Q: Which surface of FliS, a flagellar export chaperone from Bacillales, does this nanobody cover?

Target: MSNPITEESLYQLTSQELTLLLYEALQKNLVRASDAIHGGRLTDANLFLQRCNDILHRLGVGINYEAGIIADQLEHIYNYMAERIIEANLQKDVAIIEEVQHLLKQIADAWKEAVQKAQAQTQAAKTIKRRINAYDQDLYDMELSVDRKE

Starting nanobody: QVQLVESGGGSVQAGGSLRLSCAASGYTDNLYVMGWFRQAPGKEREGVAALDSLIEIIYYADSVKGRFTVSLDNAKNTVYLQMNSLKPEDTALYYCAADSGLFSDLLDPDEYAYWGQGTQVTVSA

Structure prediction before any mutation:
């Protein structure tokens, strides 16, 4: 039986949600690789580190250059992480894995904050729109209520 | 050459169970996305269940949720479909599909590069 897999109910993921899932998957595989190295399971470690590189490749392909200078910074960081993971795999060096985990935490935290900020701005706009629509609906419902109360 | 080989099809009465398996071989890239599709005569091929093992998500068609379970044996690159509480409308040719790519819709057959030949499932009333 393979590793537990989270059942997902969303029909379609946004690119922001997919990026967070890729960051989570990257962290999981870095931990699995470190555990495998500590346990002397070097074939497993190789597999997990290959998954890490595949995740970084998907992240790189998914970079939206509309982000401008941040997109370039993400590309360079992802490429650096990929190079470090190749070295970690060649040397079976957990310290390099820990370096990559530290970078990933910083990137993931920054990404979560950016996503939450964007969602809050969108939610604020929707809240203002709902308040306007609710005001118009309240006037309409008041007309219907007067008719029906009669 | 990438090869996907389905097995486990057959005939069963309504309410019965079957377990399909799909073994992948001959790939040079890891096949992280694997799915099950089905096609009844005269109908379009439809997604049944799929997983992306890289990001660890599973997706089921509404018509099979709670009855079908997909699972993966990473060591063998074999995906399974456990089909319980089978109904006559589940009768179809069941295909395994796989891809290494990034998917926004795991049940869209047009996003899959590799396909098996299919295994027949027949559910009698």
């Amino acid at each position: 039986m393979s590793n537990p897999i989270t059942e997902e109910s969303l029909y379609q993921l946004t690119s922001q949600e997919l990026t967070l899932l890729l960051y989570e998957a990257l962290q999981k595989n870095l931990v699995r690789a470190s555990d495998a190295i500590h346990g002397g399971r070097l074939t497993d470690a190789n597999l997990f580190l290959q998954r890490c590189n595949d995740i970084l490749h998907r992240l790189g392909v998914g970079i939206n250059y509309e982000a401008g200078i941040i997109a370039d910074q993400l590309e360079h960081i992802y490429n650096y992480m990929a190079e470090r993971i190749i070295e970690a795999n060649l040397q079976k060096d957990v310290a390099i894995i820990e370096e990559v985990q530290h970078l990933l935490k910083q990137i993931a935290d920054a990404w979560k904050e950016a996503v939450q900020k964007a969602q809050a701005q969108t939610q604020a706009a929707k809240t203002i729109k709902r308040r306007i629509n609710a005001y118009d609906q309240d006037l309409y419902d008041m007309e219907l209520s007067v008719d029906r109360k009669e | 050459q990438v090869q996907l080989v389905e097995s486990g099809g057959g005939s069963v009465q309504a309410g019965g169970s079957l377990r399909l398996s799909c073994a992948a071989s001959g790939y040079t890239d890891n096949l992280y996305v694997m799915g099950w599709f089905r096609q009844a005569p005269g109908k379009e091929r439809e997604g049944v269940a799929a997983l992306d093992s890289l990001i660890e998500i599973i997706y089921y068609a509404d018509s099979v949720k709670g009855r079908f379970t997909v699972s993966l044996d990473n060591a063998k690159n074999t995906v399974y479909l456990q089909m319980n509480s089978l109904k006559p409308e589940d009768t179809a040719l069941y295909y395994c599909a796989a891809d290494s790519g990034l998917f926004s819709d795991l049940l869209d057959p047009d996003e899959y590069a590799y396909w098996g030949q299919g295994t027949q499932v027949t559910v009698s009333a």

A: It covers a helical face where the target's nonpolar L18, L21, L22 and I55 lie among charged K28, R32, R51, D54 and R58, with Y11 nearby. The nanobody reaches it through positions 30 and 32 in CDR1, 52 to 59 in CDR2, and CDR3 around 102. Numbering is sequential along each chain. All structures and binding effects here are predicted by computation, not measured.

Q: With the starting nanobody as the baseline, what do N30K, L54I and Y59Q do?

A: The modelled interface deteriorates. K30 loses asparagine's hydrogen bond to target D54. Leucine 54 lay against target R51, D54, I55 and R58, but isoleucine, branching closer to the backbone, reaches only I55. Q59 preserves tyrosine's contacts with target Y11, so the other two mutations are likelier causes.

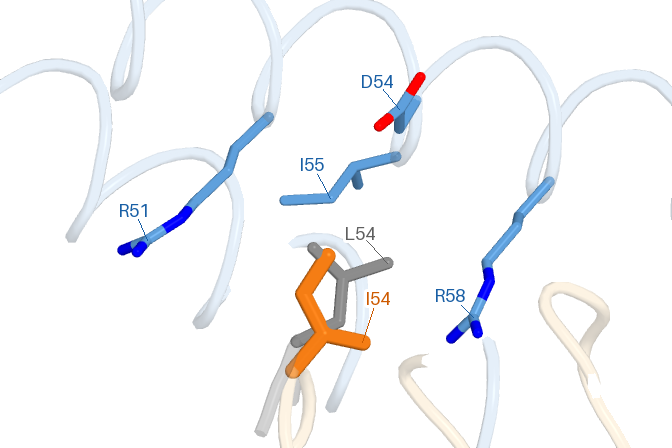
L54I, with the old side chain gray, the new one orange, and target R51, D54, I55 and R58 blue. These views use one predicted model apiece and draw its polar contacts as dashes; some don't hold up in repeat predictions, and the text doesn't count them.

Q: What about Y32N with Y59A?

A: Computed binding goes down sharply, and no reliable complex emerges. Y32 rested against target R51 and D54 and hydrogen-bonded to D54, while Y59 bonded to the backbone of target Y11. Both replacements are much smaller and probably leave gaps.

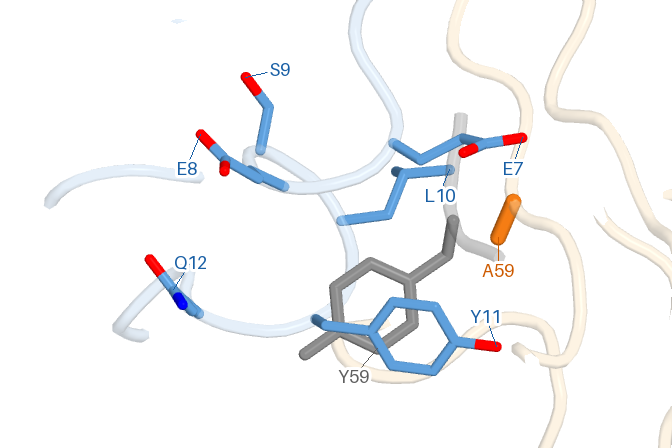
Y59A near target L10, Y11 and Q12.

Q: How do D52E, I55M and I58H fare?

A: This variant is a poorer predicted binder. Glutamate keeps the charge at 52 yet loses the salt bridge to target R58, suggesting that length matters. The nanobody repositions, M55 adds target L18 to its L21 and L22 contacts, and position 58 stays peripheral.

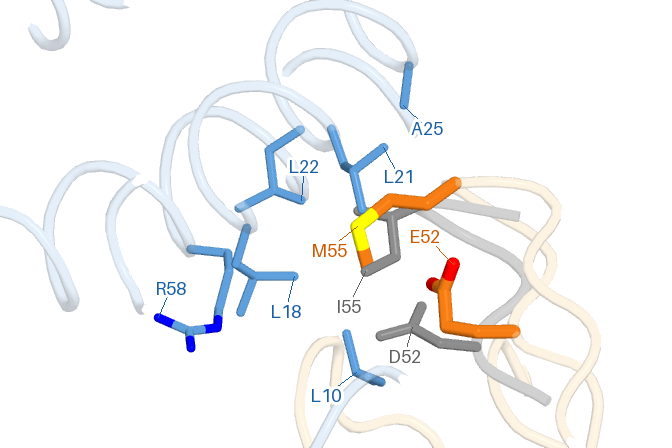
I55M and D52E with target L18, L21, L22 and R58.

Q: And D52M with I58T?

A: They are expected to reduce affinity greatly, leaving the nanobody's placement uncertain. Methionine cannot replace the salt bridge from D52 to target R58. That seems the likelier cause, since the binder's I58 only grazed the target.

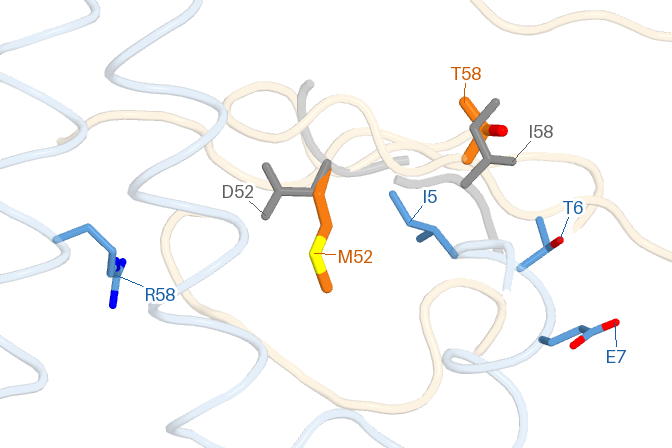
I58T and D52M near target I5, T6, E7 and R58.

Q: What happens with L54M, I57V and Y59V?

A: The modelled interface improves, making this the baseline. In an altered pose, flexible M54 trades target R51 for nonpolar L22, and V57 meets target L10, although V59 loses the hydrogen bond to Y11. In CDR3, L102's backbone now bonds to target R58, and F103 settles against target L22 and G62. The gain may reflect this overall refitting.

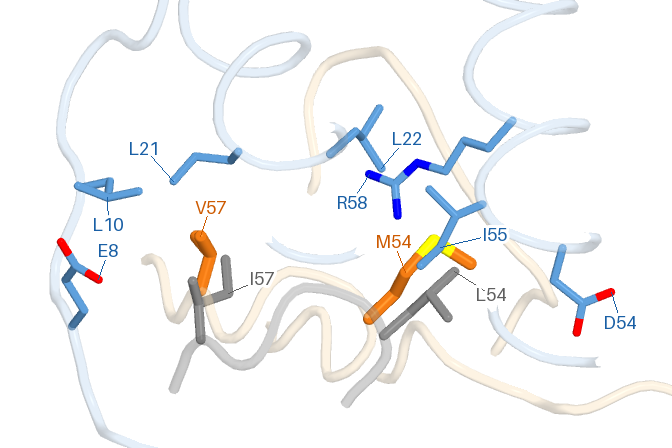
L54M and I57V with target L10, L22, D54, I55 and R58.

Q: What comes of Y32Q, S53M and E56T?

A: Computed binding drops steeply, with no dependable pose. The variant gives up Y32's ring and E56's salt bridge to target K28, and adds bulk at 53, where serine made no lasting contact. Their effects cannot be separated.

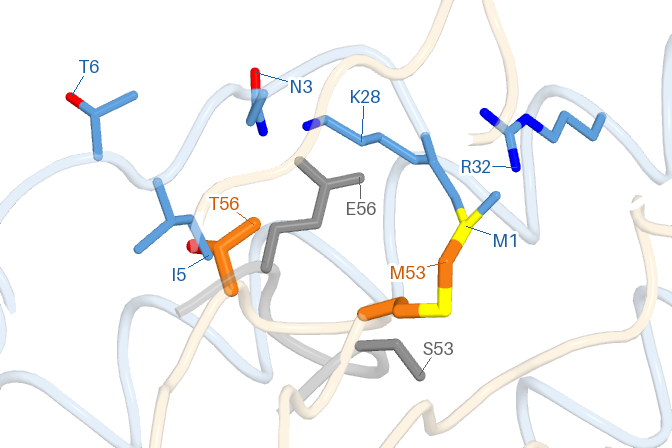
E56T and S53M near target I5, K28 and R32.

Q: How about M54D and I55V?

A: The pair is predicted to diminish binding severely, and the complex is unresolved. Aspartate would put a negative charge beside the target's own D54 and nonpolar L22 and I55. Valine shortens the side chain that reached target L21 and L22.

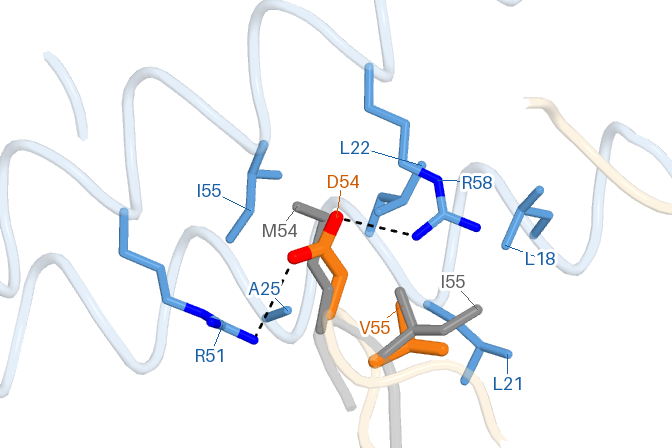
M54D and I55V with target L21, L22, I55 and R58.

Q: What if those positions take M54L and I55L?

A: Computed binding is essentially unchanged, and the baseline stays. The nanobody moves, with L54 touching target R51 instead of L22, while L55 still covers target L21 and L22. Similar size and nonpolar character probably make these mutations tolerable here.

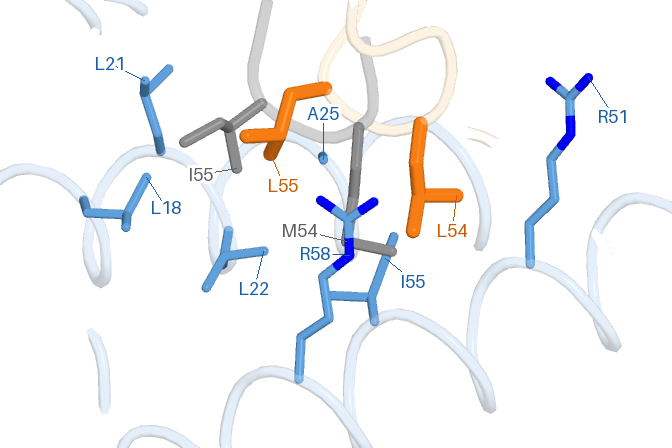
M54L and I55L with target L21, L22, R51 and I55.

Q: What do V59R and F103D do?

A: They are expected to enhance affinity, and both enter the baseline. Valine only brushed target L10, whereas arginine's long chain lies along L10 and Y11 and hydrogen-bonds to Y11. D103 gives up phenylalanine's packing against target T19, L22 and G62. The contacts point to R59 as the benefit, though neither mutation appears alone.

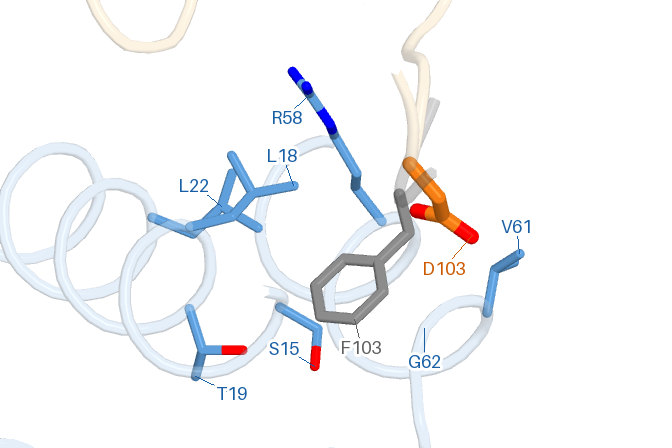
F103D near target T19, L22 and G62.

Q: And Y32F, R59H and L102P?

A: The modelled interface deteriorates badly. F32 still lies against target R51 and D54 but lacks the hydroxyl that bonded to D54. Shorter H59 loses the bond to target Y11, while P102 retains the backbone bond to target R58. As the nanobody moves, N30's bond to target D54 and framework K65's salt bridge to target E8 also disappear.

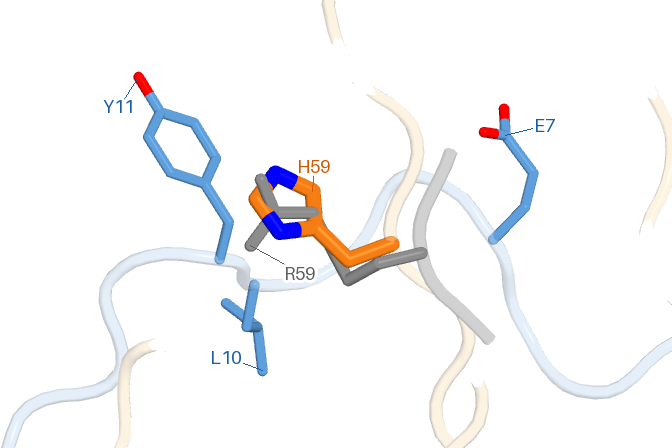
R59H beside target E7, L10 and Y11.

Q: How do V57R and D103M compare?

A: Computed binding goes down. R57 contacts target L13 instead of L10, and M103 scarcely reaches the target. The binding position changes and K65 loses target E8, perhaps because arginine is too large for valine's place.

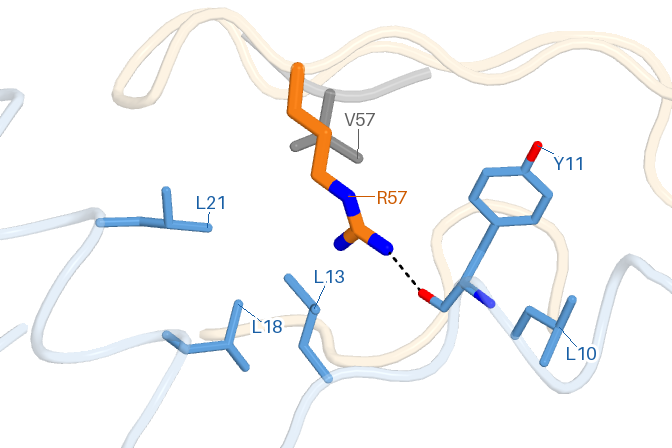
V57R near target L10, Y11 and L13.

Q: What about I55Q, V57A and I58V?

A: This is a much poorer predicted binder, without a trustworthy pose. Glutamine brings a polar amide to target L21 and L22, and alanine offers target L10 less surface than valine. Position 58 hardly touched the target, so it probably matters less.

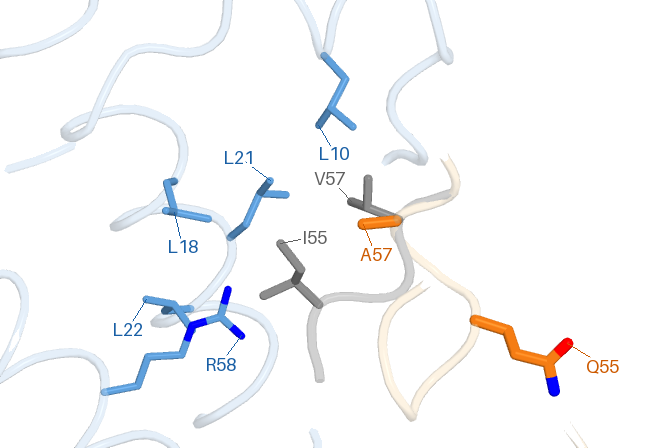
I55Q and V57A overlaid on the baseline pose, with target L10, L21 and L22.

Q: What follows from N30R, E56L and L102R?

A: They are expected to reduce affinity. R30 replaces a hydrogen bond to target D54 with a salt bridge, and R102 keeps the backbone bond to target R58. However, L56 exchanges its salt bridge to target K28 for contact with I5. That loss, or extra positive charge near the target's arginines, may outweigh the new contacts.

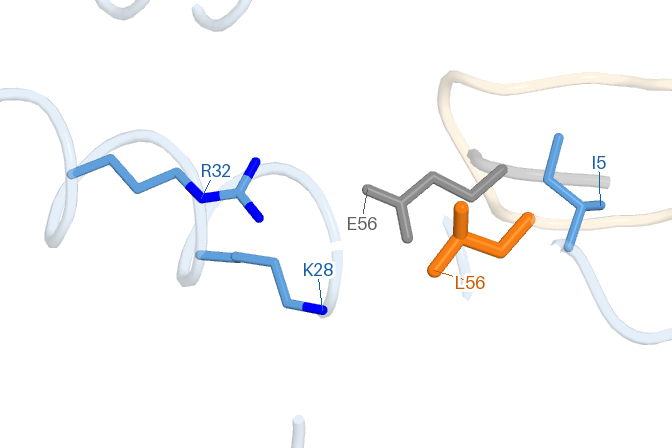
E56L with target I5, K28 and R32.

Q: And Y32E with I55V?

A: Computed binding falls heavily, and no convincing arrangement is found. Glutamate removes the ring and would bring like charge near target D54, while valine probably covers target L21 and L22 less fully.

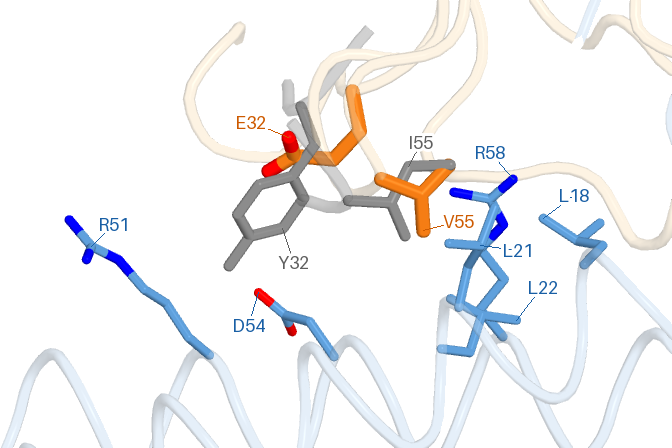
I55V and Y32E with target L21, L22, R51 and D54.

Q: How do M54W, L102E and L107I fare?

A: They are predicted to diminish binding greatly, leaving the pose in doubt. Rigid tryptophan may not fit methionine's space among target L22, D54, I55 and R58. L102 bonded through its backbone and L107, also in CDR3, only skimmed target Y11, so their contacts explain little.

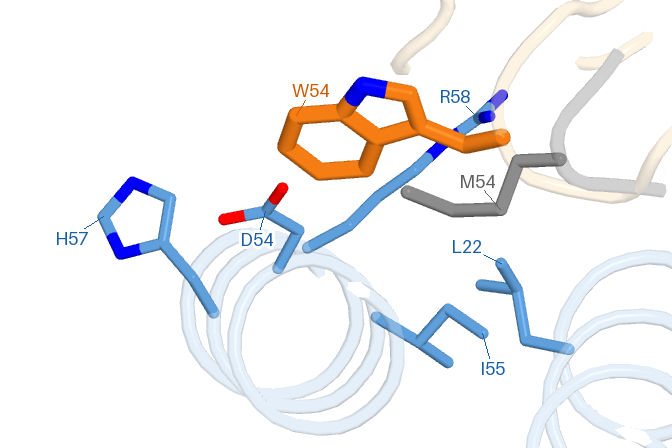
M54W among target L22, D54, I55 and R58.

Q: What about M54L, V57I and R59Y?

A: The modelled interface deteriorates as the nanobody repositions. L54 touches only target R51 and I55, and I57 moves from target L10 to L21. Y59 lies against target L10 and Y11 without arginine's hydrogen bond, and K65's salt bridge is lost.

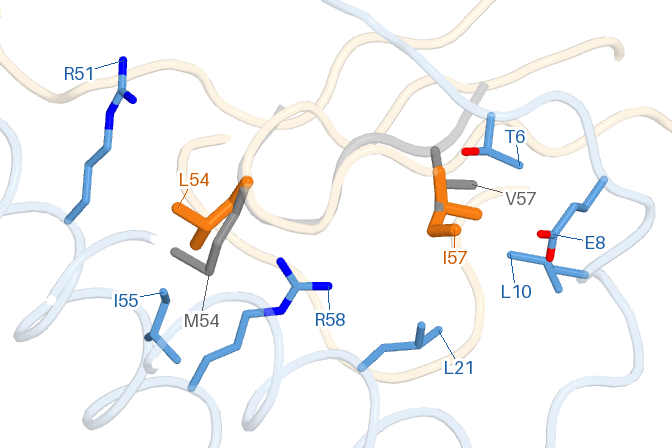
M54L and V57I with target L10, L21, R51 and I55.

Q: What do M54L and I55L do on this baseline?

A: The variant is a poorer predicted binder. L54 gains target R51 but loses L22 and R58, while L55 keeps target L21 and L22 and adds R58. The same pair was neutral before V59R and F103D, so its effect seems to depend on the surrounding sequence.

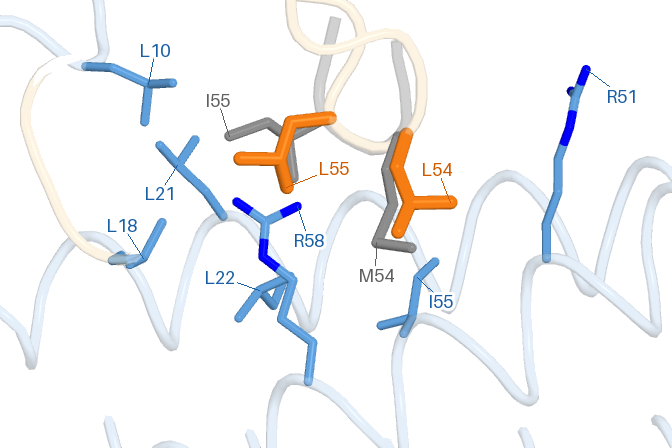
M54L and I55L among target L21, L22, R51, I55 and R58.

Q: Which design comes out best?

A: The one carrying L54M, I57V, Y59R and F103D. It is a far better predicted binder than the start, with moderate confidence in its modelled interface.

Final nanobody: QVQLVESGGGSVQAGGSLRLSCAASGYTDNLYVMGWFRQAPGKEREGVAALDSMIEVIRYADSVKGRFTVSLDNAKNTVYLQMNSLKPEDTALYYCAADSGLDSDLLDPDEYAYWGQGTQVTVSA

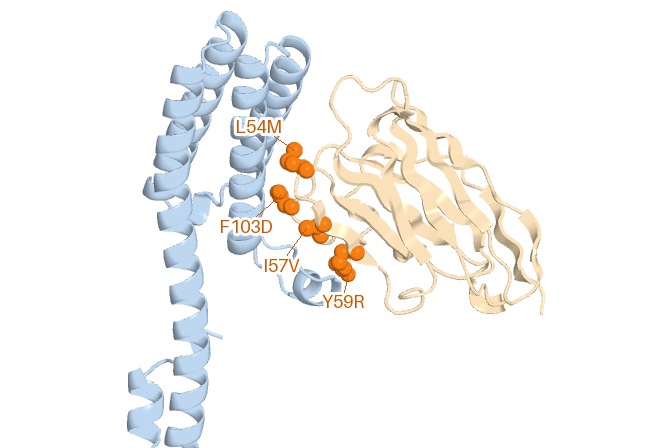
The final complex, with the target pale blue, the nanobody pale orange, and side chains that differ from the start as orange spheres.

Q: What does this target want from a binder?

A: The predictions favor a nonpolar CDR2 core: flexible methionine at 54 against target L22 and I55, isoleucine at 55 over target L21 and L22, and compact valine at 57 against target L10. Around it, they favor N30 and Y32 hydrogen-bonding to target D54, short acidic D52 pairing with target R58, E56 with target K28, and long R59 reaching target Y11. Framework K65 pairs with target E8, and position 102 contributes through its backbone.

The predictions argue against replacing Y32, losing the salt bridges, or putting polar or very bulky side chains at 54 and 55. Because the mutations always come in groups, these preferences at individual positions remain inferences.